# A nanobody against a dinitrogenase iron-molybdenum cofactor biosynthesis domain-containing protein

The target, from Ruminiclostridium: MGQRVAVASSDGVNIDLHFARASSFYIYDINEDGFEYIENRKQRAANKHDEDGFAGTLKLIEDCRSIIVGQIGMGALSFVNKKGFRVFEAPYSVSEVLKKFVEKNILKEG

The starting nanobody: QVQLAESGGGLVQPGGSLRLSCSASGGIFKSFFMGWYRQAPGKQRELVASIVRGSYSETNYADSVKGRFTISRDNVEKRVYLEMNNLKPEDTAVYYCNAWENVIDYWGQGTQVTVSS

The two are predicted to dock like this:
């Protein structure tokens, strides 16, 4: 069973963005066999500093079940969790993290 | 120097219990992924249980052990445990502790678990 994932990255190479300031997400579909790049989604991070900004970010990636970020603070984490998203802090190479998500079946539900 | 060390394996009767322990040096204990794999003779190594650093510590189990095995992390002792209950002969294998952090896989030496009458 596959799942759509948003990766907070400025360049598509490293998961280098903090959720609260993330202006760019690389979208992937992941299943037990591998992952496929879908698209890059961008927004103006500098205009939002609060829960309105968090909500805007989640709207940008509302089709994603999981979010992979470089960092996320407790306020944003609480907000994102209440909205039903799964969040992972993995400040490493995008490709290496996604390979491990597949290899270790990290996104498996139930 | 060994970065992961397993203990607690042994011979046990069907229906019995064992607790495997894995000690991790330094920052390896806080790895993004920590888990237990097992490998029986002639079979591929398989993931048995895992803990992943995320919104909450997410645990996952192989279907064959769900409800019988429990993975846990003890921050005071800096150990990861695998509590194995209601053991069956098919659980016989070498059990390996695994950690993944910063694109590096770490493996322990393995500990033998044998379930036999």
């Amino acid at each position: 069973m596959g799942q759509r994932v948003a990766v907070a990255s400025s360049d598509g190479v490293n998961i280098d963005l903090h959720f609260a300031r993330a202006s760019s997400f690389y979208i992937y579909d992941i299943n037990e066999d591998g992952f496929e790049y879908i698209e890059n989604r961008k927004q103006r991070a500098a205009n939002k500093h609060d829960e309105d900004g968090f909500a805007g970010t989640l709207k940008l990636i509302e089709d994603c079940r999981s979010i992979i970020v470089g960092q996320i603070g407790m306020g944003a984490l609480s907000f994102v969790n209440k909205k039903g998203f799964r969040v992972f802090e993995a400040p490493y190479s995008v490709s290496e993290v996604l390979k491990k998500f597949v290899e270790k079946n990290i996104l498996k539900e139930g | 120097q060994v970065q992961l060390a397993e203990s607690g394996g042994g011979l046990v009767q069907p229906g019995g219990s064992l607790r495997l322990s894995c000690s991790a040096s330094g920052g390896i204990f806080k790895s993004f992924f920590m888990g237990w794999y097992r490998q029986a003779p002639g079979k591929q190594r398989e993931l048995v249980a895992s803990i992943v650093r995320g919104s909450y510590s997410e645990t996952n189990y192989a279907d064959s052990v769900k409800g019988r095995f429990t993975i846990s992390r003890d921050n005071v002792e800096k150990r990861v445990y695998l509590e194995m209950n209601n053991l069956k002969p098919e659980d016989t294998a070498v059990y390996y502790c695994n950690a993944w952090e910063n694109v590096i896989d770490y493996w322990g030496q393995g500990t033998q678990v044998t379930v036999s009458s």

The site combined a target strand, Arg86 to Glu89, the following loop through Tyr92, and a helix bearing Val97, Lys100, Phe101 and Lys104. The nanobody's CDR2 met the strand, CDR3 covered the loop and helix, and CDR1 lay against a hydrophobic patch that included target Phe101 and Ile106.

Numbering is sequential along each chain, not by an antibody scheme, and all mutations are in the nanobody. The structures and binding effects are model predictions, and experiments might show otherwise. Each candidate was made from, and compared with, the baseline, the best design up to that point.

## S55N/N102L

S55N/N102L was predicted to impair binding. Ser55 had hydrogen-bonded to target Asn81 and the backbone of target Val87, while Asn102 rested on target Tyr92. The candidate could not be placed reliably, leaving the cause unclear, and the starting design remained the baseline.

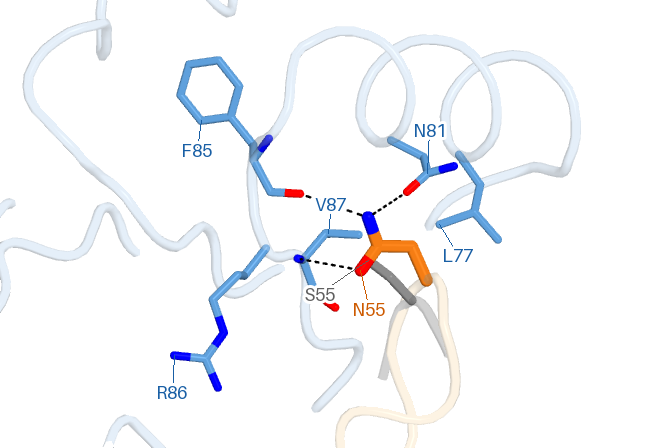
S55N near target Leu77, Asn81 and Val87, with the old side chain gray, the new one orange and target residues blue. The close-ups each come from a single predicted structure, whose polar contacts are dashed; the text follows the consensus of the predictions, so the two can differ.

## G54A

G54A was predicted to be tolerated. Gly54 had only grazed target Val87 and Phe88, and the added methyl group packed against the latter. Contacts from Glu58 to target Phe88 and from Asn102 to target Tyr92 were lost, perhaps offsetting that gain. The baseline was unchanged.

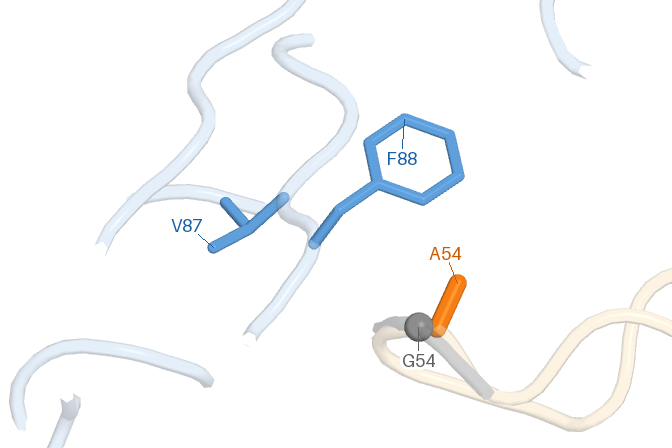
G54A beside target Val87 and Phe88.

## E58L/N102L

The pair E58L/N102L was predicted to be damaging and was set aside. It removed the carboxylate that had formed a salt bridge with target Arg86, along with the amide beside target Tyr92. No dependable structure showed what either leucine did instead.

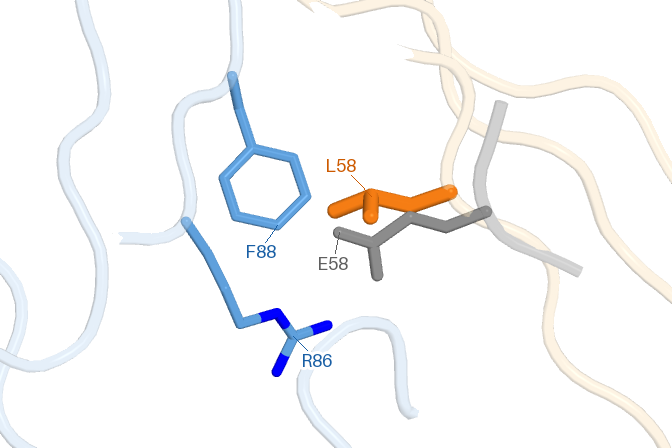
E58L with target Arg86 and Phe88.

## G54A/S55N/N102L

Combining G54A/S55N/N102L impaired predicted binding. The candidate enlarged two residues facing the target strand and made the neighbor of target Tyr92 nonpolar, but its binding geometry was uncertain. Adding alanine had not rescued the S55N/N102L pair.

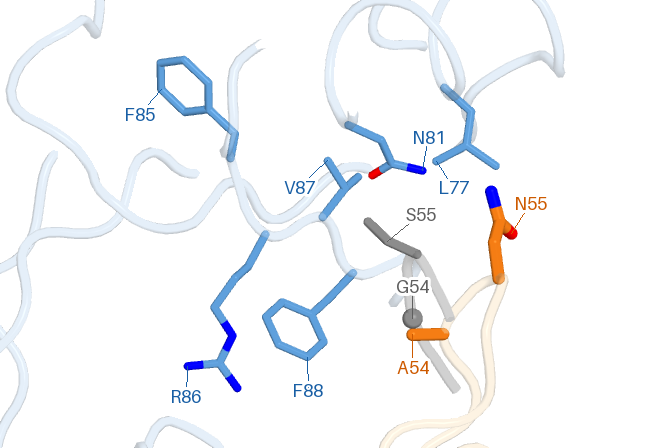
S55N and G54A overlaid on the earlier design's pose, near target Asn81, Val87 and Phe88.

## W100K/N102Y/V103E

W100K/N102Y/V103E was predicted to be severely damaging. Trp100 had lain against target Tyr92, Val97 and Lys100, with Asn102 on target Tyr92 and Val103 on target Glu96. Losing the indole and introducing charges beside like charges could explain the result, although no reliable complex was available to support this.

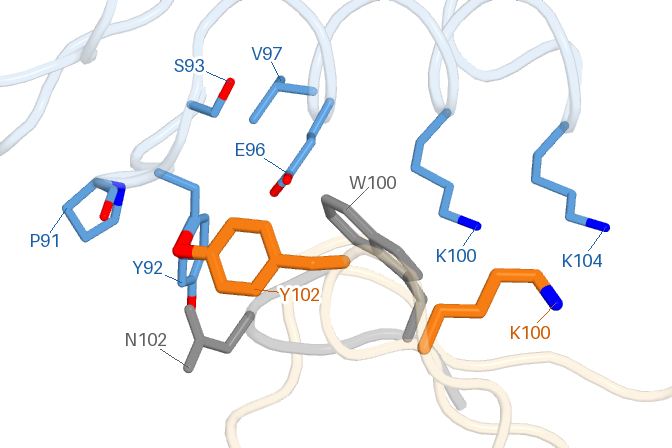
W100K and N102Y among target Tyr92, Glu96, Val97 and Lys100.

## G54A/S55N/Y56R

G54A/S55N/Y56R was predicted to improve binding and became the baseline. Ala54 packed against target Phe88. Asn55 preserved serine's contacts with target Leu77 and Asn81 and its backbone pairing with target Val87, while adding packing on that valine and a hydrogen bond to the backbone of target Phe85. Arg56 hydrogen-bonded to target Asn81, where tyrosine had only packed.

Asparagine reaches farther than serine, and arginine offers several hydrogen-bond donors, so a richer polar network was a plausible cause. No single mutation could be credited.

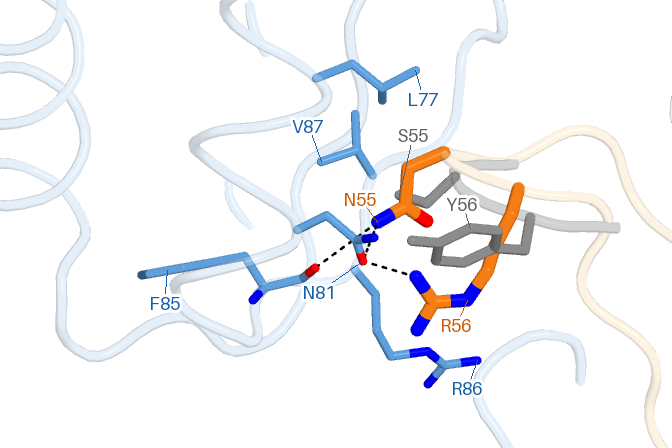
S55N and Y56R with target Leu77, Asn81, Phe85 and Val87.

## F33L/R53K/E58L

Predicted binding was essentially unchanged by F33L/R53K/E58L, which was not carried forward. Leu33 retained phenylalanine's contacts with target Lys104 and Ile106 and also reached target Lys100. Position 53 stayed marginal, and Leu58 exchanged a salt bridge for packing on target Arg86 and Phe88. Elsewhere, Ser50 gained a hydrogen bond to the backbone of target Lys104 as Asp105 lost its salt bridge to that residue. Gains and losses apparently balanced.

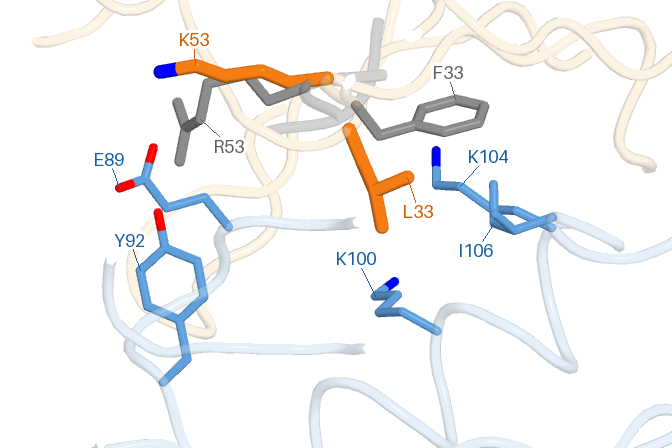
F33L and R53K with target Glu89, Tyr92, Lys104 and Ile106.

## W100F/V103N

W100F/V103N was predicted to impair binding. Trp100 had spanned target Val97, Lys100 and Lys104, whereas phenylalanine touched target Glu96 and Lys100. Asn103 stayed against target Glu96 and added a hydrogen bond to the backbone of target Ser93. Reduced nonpolar coverage of the helix may have outweighed both this bond and a new salt bridge from Arg53 to target Glu89.

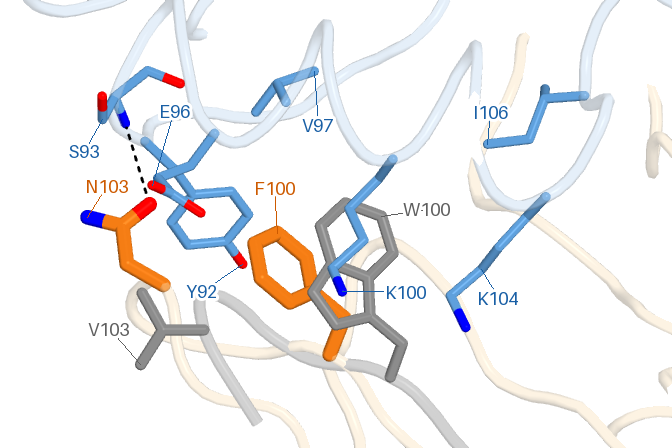
W100F and V103N near target Ser93, Glu96, Val97 and Lys100.

## F33E/A54F

A large loss of predicted binding followed F33E/A54F. Phe33 had packed against target Lys104 and Ile106, and Ala54 against target Phe88. The new complex was too uncertain to interpret, but burying a carboxylate or forcing a ring into a methyl group's space could each have been costly.

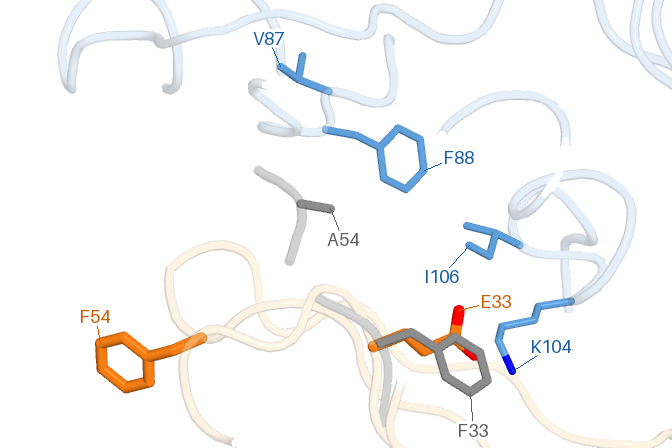
F33E and A54F overlaid on the earlier design's pose, with target Phe88, Lys104 and Ile106.

## V52W/D105V

V52W/D105V was predicted to be strongly damaging. Val52 had fitted against target Phe88 and Ile106, where tryptophan may have been too bulky, and valine could not reproduce the salt bridges from Asp105 to target Lys100 and Lys104. The candidate had no trustworthy placement, and the two effects could not be separated.

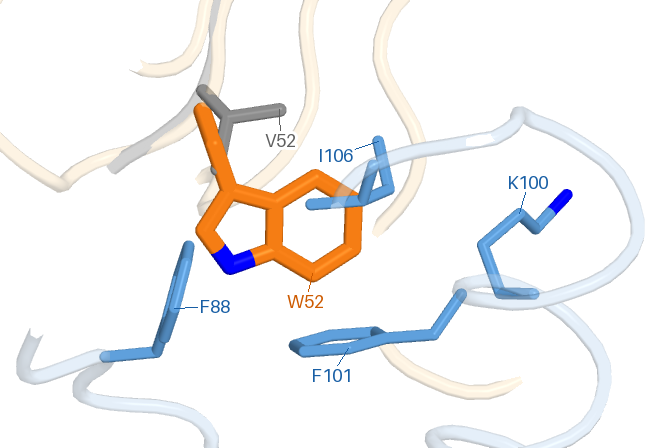
V52W near target Phe88, Phe101 and Ile106.

## R56G/E58I

R56G/E58I was predicted to be tolerated, leaving the baseline in place. Glycine gave up the hydrogen bond to target Asn81, while Ile58 replaced the salt bridge with packing on target Arg86 and Phe88. Either these polar contacts contributed little or the new packing compensated for them.

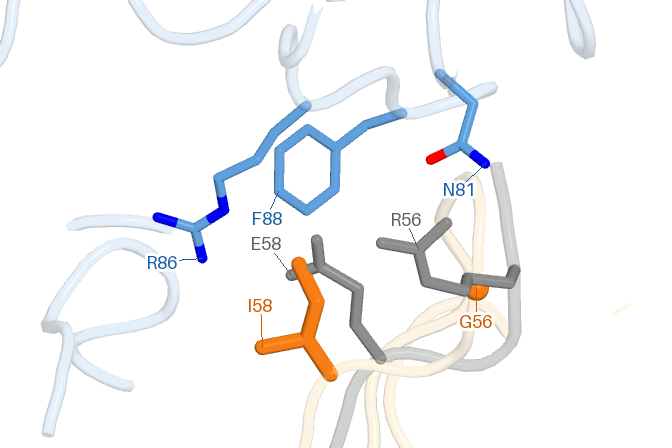
E58I and R56G with target Asn81, Arg86 and Phe88.

## F32L

The single mutation F32L was predicted to improve binding greatly and entered the baseline. Phe32 had contacted target Phe88, Ala90 and Phe101. Leucine kept the last of these and reached target Ile106, while elsewhere Glu101 lost its hydrogen bond to target Tyr92.

Since both side chains are hydrophobic, the gain probably came from shape. A branched, smaller leucine may have settled into this patch more easily than a rigid, flat ring.

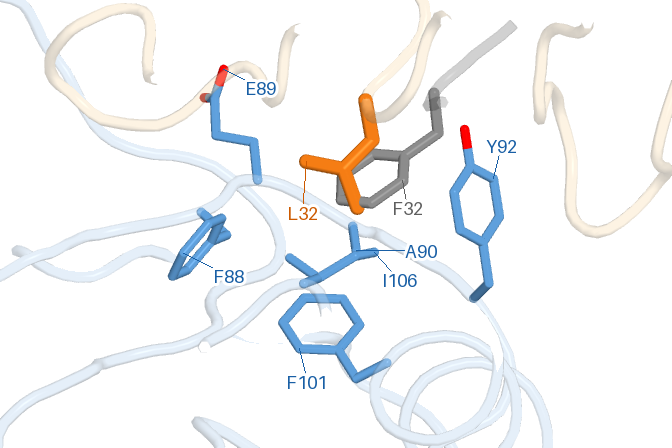
F32L among target Phe88, Ala90, Phe101 and Ile106.

## L32F/F33S

L32F/F33S was predicted to impair binding severely and gave no reliable complex. It reversed the favorable leucine substitution and put a small polar residue where Phe33 had covered target Lys104 and Ile106. Because the reversal alone would be expected to cost a great deal, serine's share was unknown.

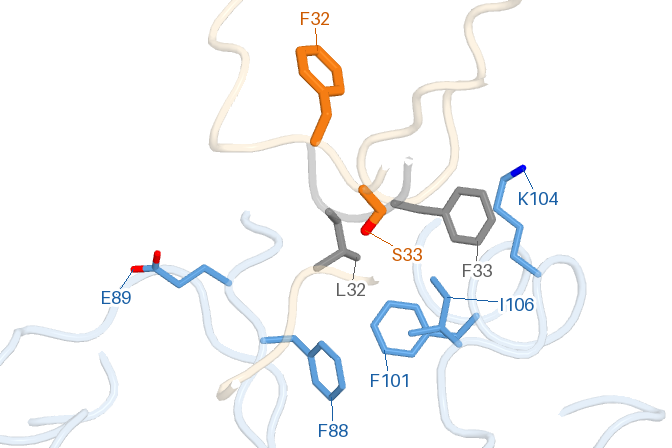
L32F and F33S overlaid on the earlier design's pose, near target Phe101, Lys104 and Ile106.

## E101P/N102L

E101P/N102L was predicted to be advantageous, and both mutations were carried forward. Neither glutamate nor proline at position 101 made a persistent target contact. Leu102 traded asparagine's hydrogen bond to target Tyr92 for packing on target Ala90 and Pro91, a nonpolar surface suited to leucine. Framework Asn60 also gained contact with target Lys108.

N102L had earlier appeared only in unfavorable candidates. Proline may have shaped CDR3 to present the leucine, but the baseline had also changed, and neither mutation was tested alone.

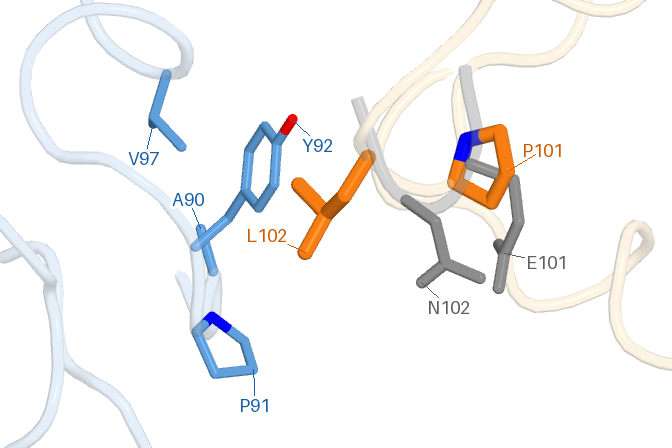
N102L and E101P beside target Ala90, Pro91 and Tyr92.

## E58Y/W100Y/D105Y

The three tyrosines of E58Y/W100Y/D105Y were predicted to be highly damaging. In the baseline, Trp100 touched target Val97, Lys100, Phe101, Lys104 and Ile106, while Glu58 paired with target Arg86 and Asp105 with the two lysines. Shrinking the ring and removing both charges together was a likely cause, though the new arrangement remained unresolved.

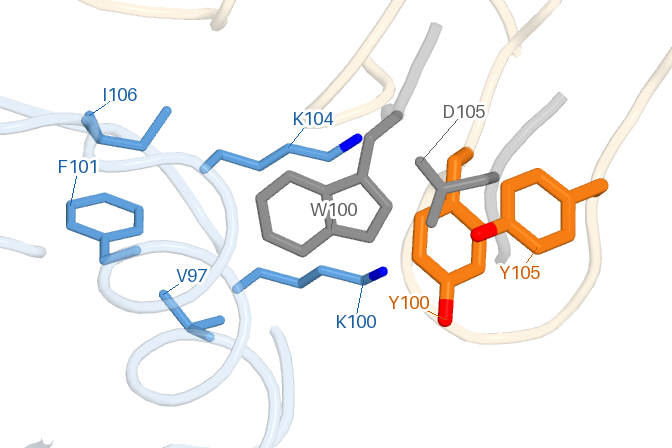
W100Y and D105Y with target Val97, Lys100, Phe101 and Lys104.

## R53Y/A54V/L102F

With R53Y/A54V/L102F, predicted binding was sharply impaired. Tyr53 made no lasting contact where arginine had brushed target Phe88. Val54 added contact with target Arg86, and Phe102 kept target Ala90 but left target Pro91 for Tyr92 and Phe101. Meanwhile, Val52 lost target Phe88, and Asn55 lost both target Leu77 and its bond to the backbone of target Phe85. The added bulk may have unseated CDR2.

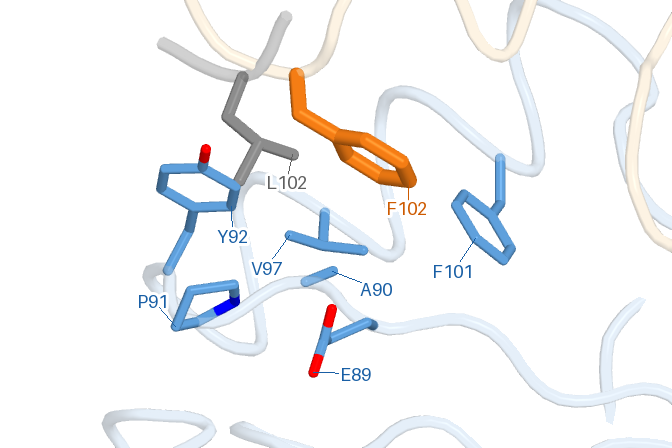
L102F near target Ala90, Pro91, Tyr92 and Phe101.

## V103W

V103W was predicted to be damaging. Valine had packed against target Tyr92, which the larger indole scarcely reached. Tyr37 also lost its hydrogen bond to target Lys104, and Val52 and Asn55 lost packing on target Phe88 and Leu77, respectively. These scattered losses suggested that accommodating tryptophan shifted the nanobody.

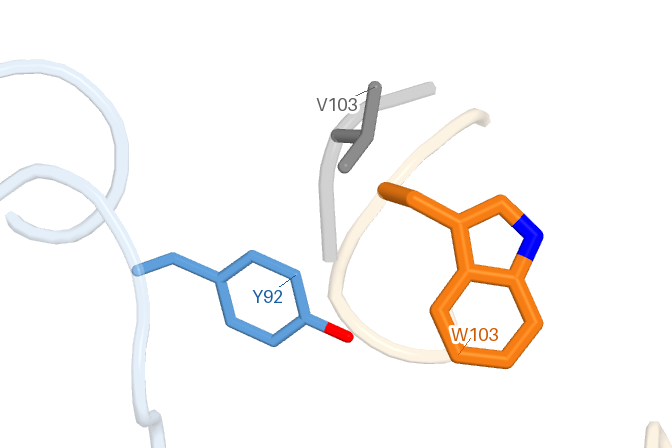
V103W beside target Tyr92.

## F33W

F33W was predicted to impair binding greatly. Phe33 had rested on target Lys104 and Ile106, and no credible binding geometry emerged for tryptophan. As leucine had been tolerated here in a combination, the position seemed to have a size limit that the indole exceeded.

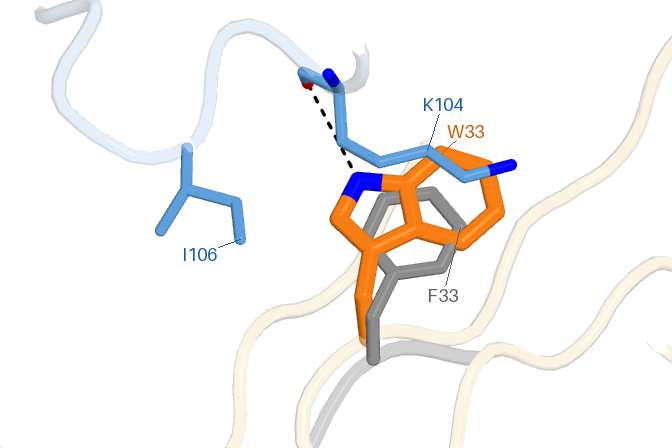
F33W with target Lys104 and Ile106.

## E58L

On its own, E58L was predicted to be neutral and was not adopted. Leucine replaced the salt bridge to target Arg86 with packing on that residue and target Phe88. Arginine offers both a charged tip and a hydrocarbon stem, which may explain why either chemistry served.

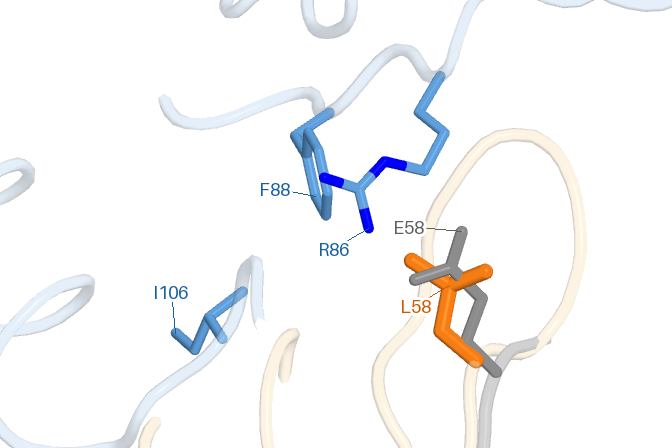
E58L near target Arg86, Phe88 and Ile106.

## The resulting design and what the site favors

The best design carried F32L/G54A/S55N/Y56R/E101P/N102L. It was predicted to bind far better than the starting nanobody, through a confidently modelled interface.

Its sequence: QVQLAESGGGLVQPGGSLRLSCSASGGIFKSLFMGWYRQAPGKQRELVASIVRANRSETNYADSVKGRFTISRDNVEKRVYLEMNNLKPEDTAVYYCNAWPLVIDYWGQGTQVTVSS

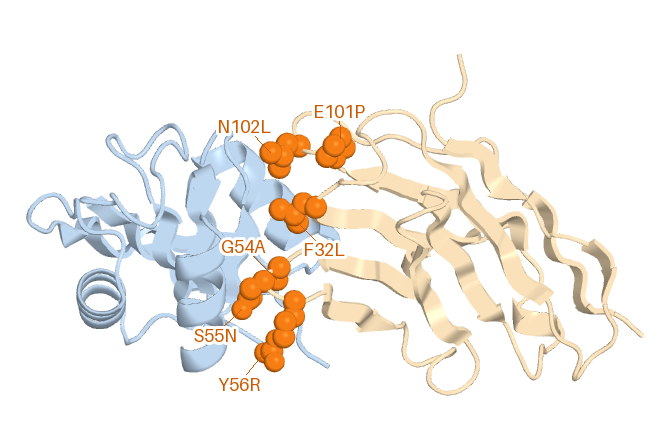
The whole final complex, with the target pale blue, the nanobody pale orange and side chains that differ from the start as orange spheres.

The predictions favored moderately sized hydrophobic side chains around target Phe88, Phe101 and Ile106. Leu32 gave the clearest individual gain, alongside the retained Phe33 and Val52. Along the target strand, they favored a small Ala54 together with Asn55 and Arg56, which hydrogen-bonded to target Asn81, with Asn55 also engaging the target backbone. Position 58 accepted either an acid or an aliphatic residue, and Arg56 was dispensable when Ile58 was present.

At the target helix, the preferred designs kept the broad ring of Trp100 and the charge of Asp105 opposite target Lys100 and Lys104, with Tyr37 and Asn98 hydrogen-bonding to the latter. By the target loop, they paired Pro101 with Leu102 and kept a compact Val103.

The predictions mainly disfavored extra bulk, shown directly for tryptophan at positions 33 and 103 and suggested by combinations that enlarged positions 52 and 54 beyond valine and alanine. Candidates that made position 33 polar or replaced Trp100 or Asp105 also fared poorly, though always with other mutations present. Overall, the modelled site appeared to reward close fit more than side-chain size.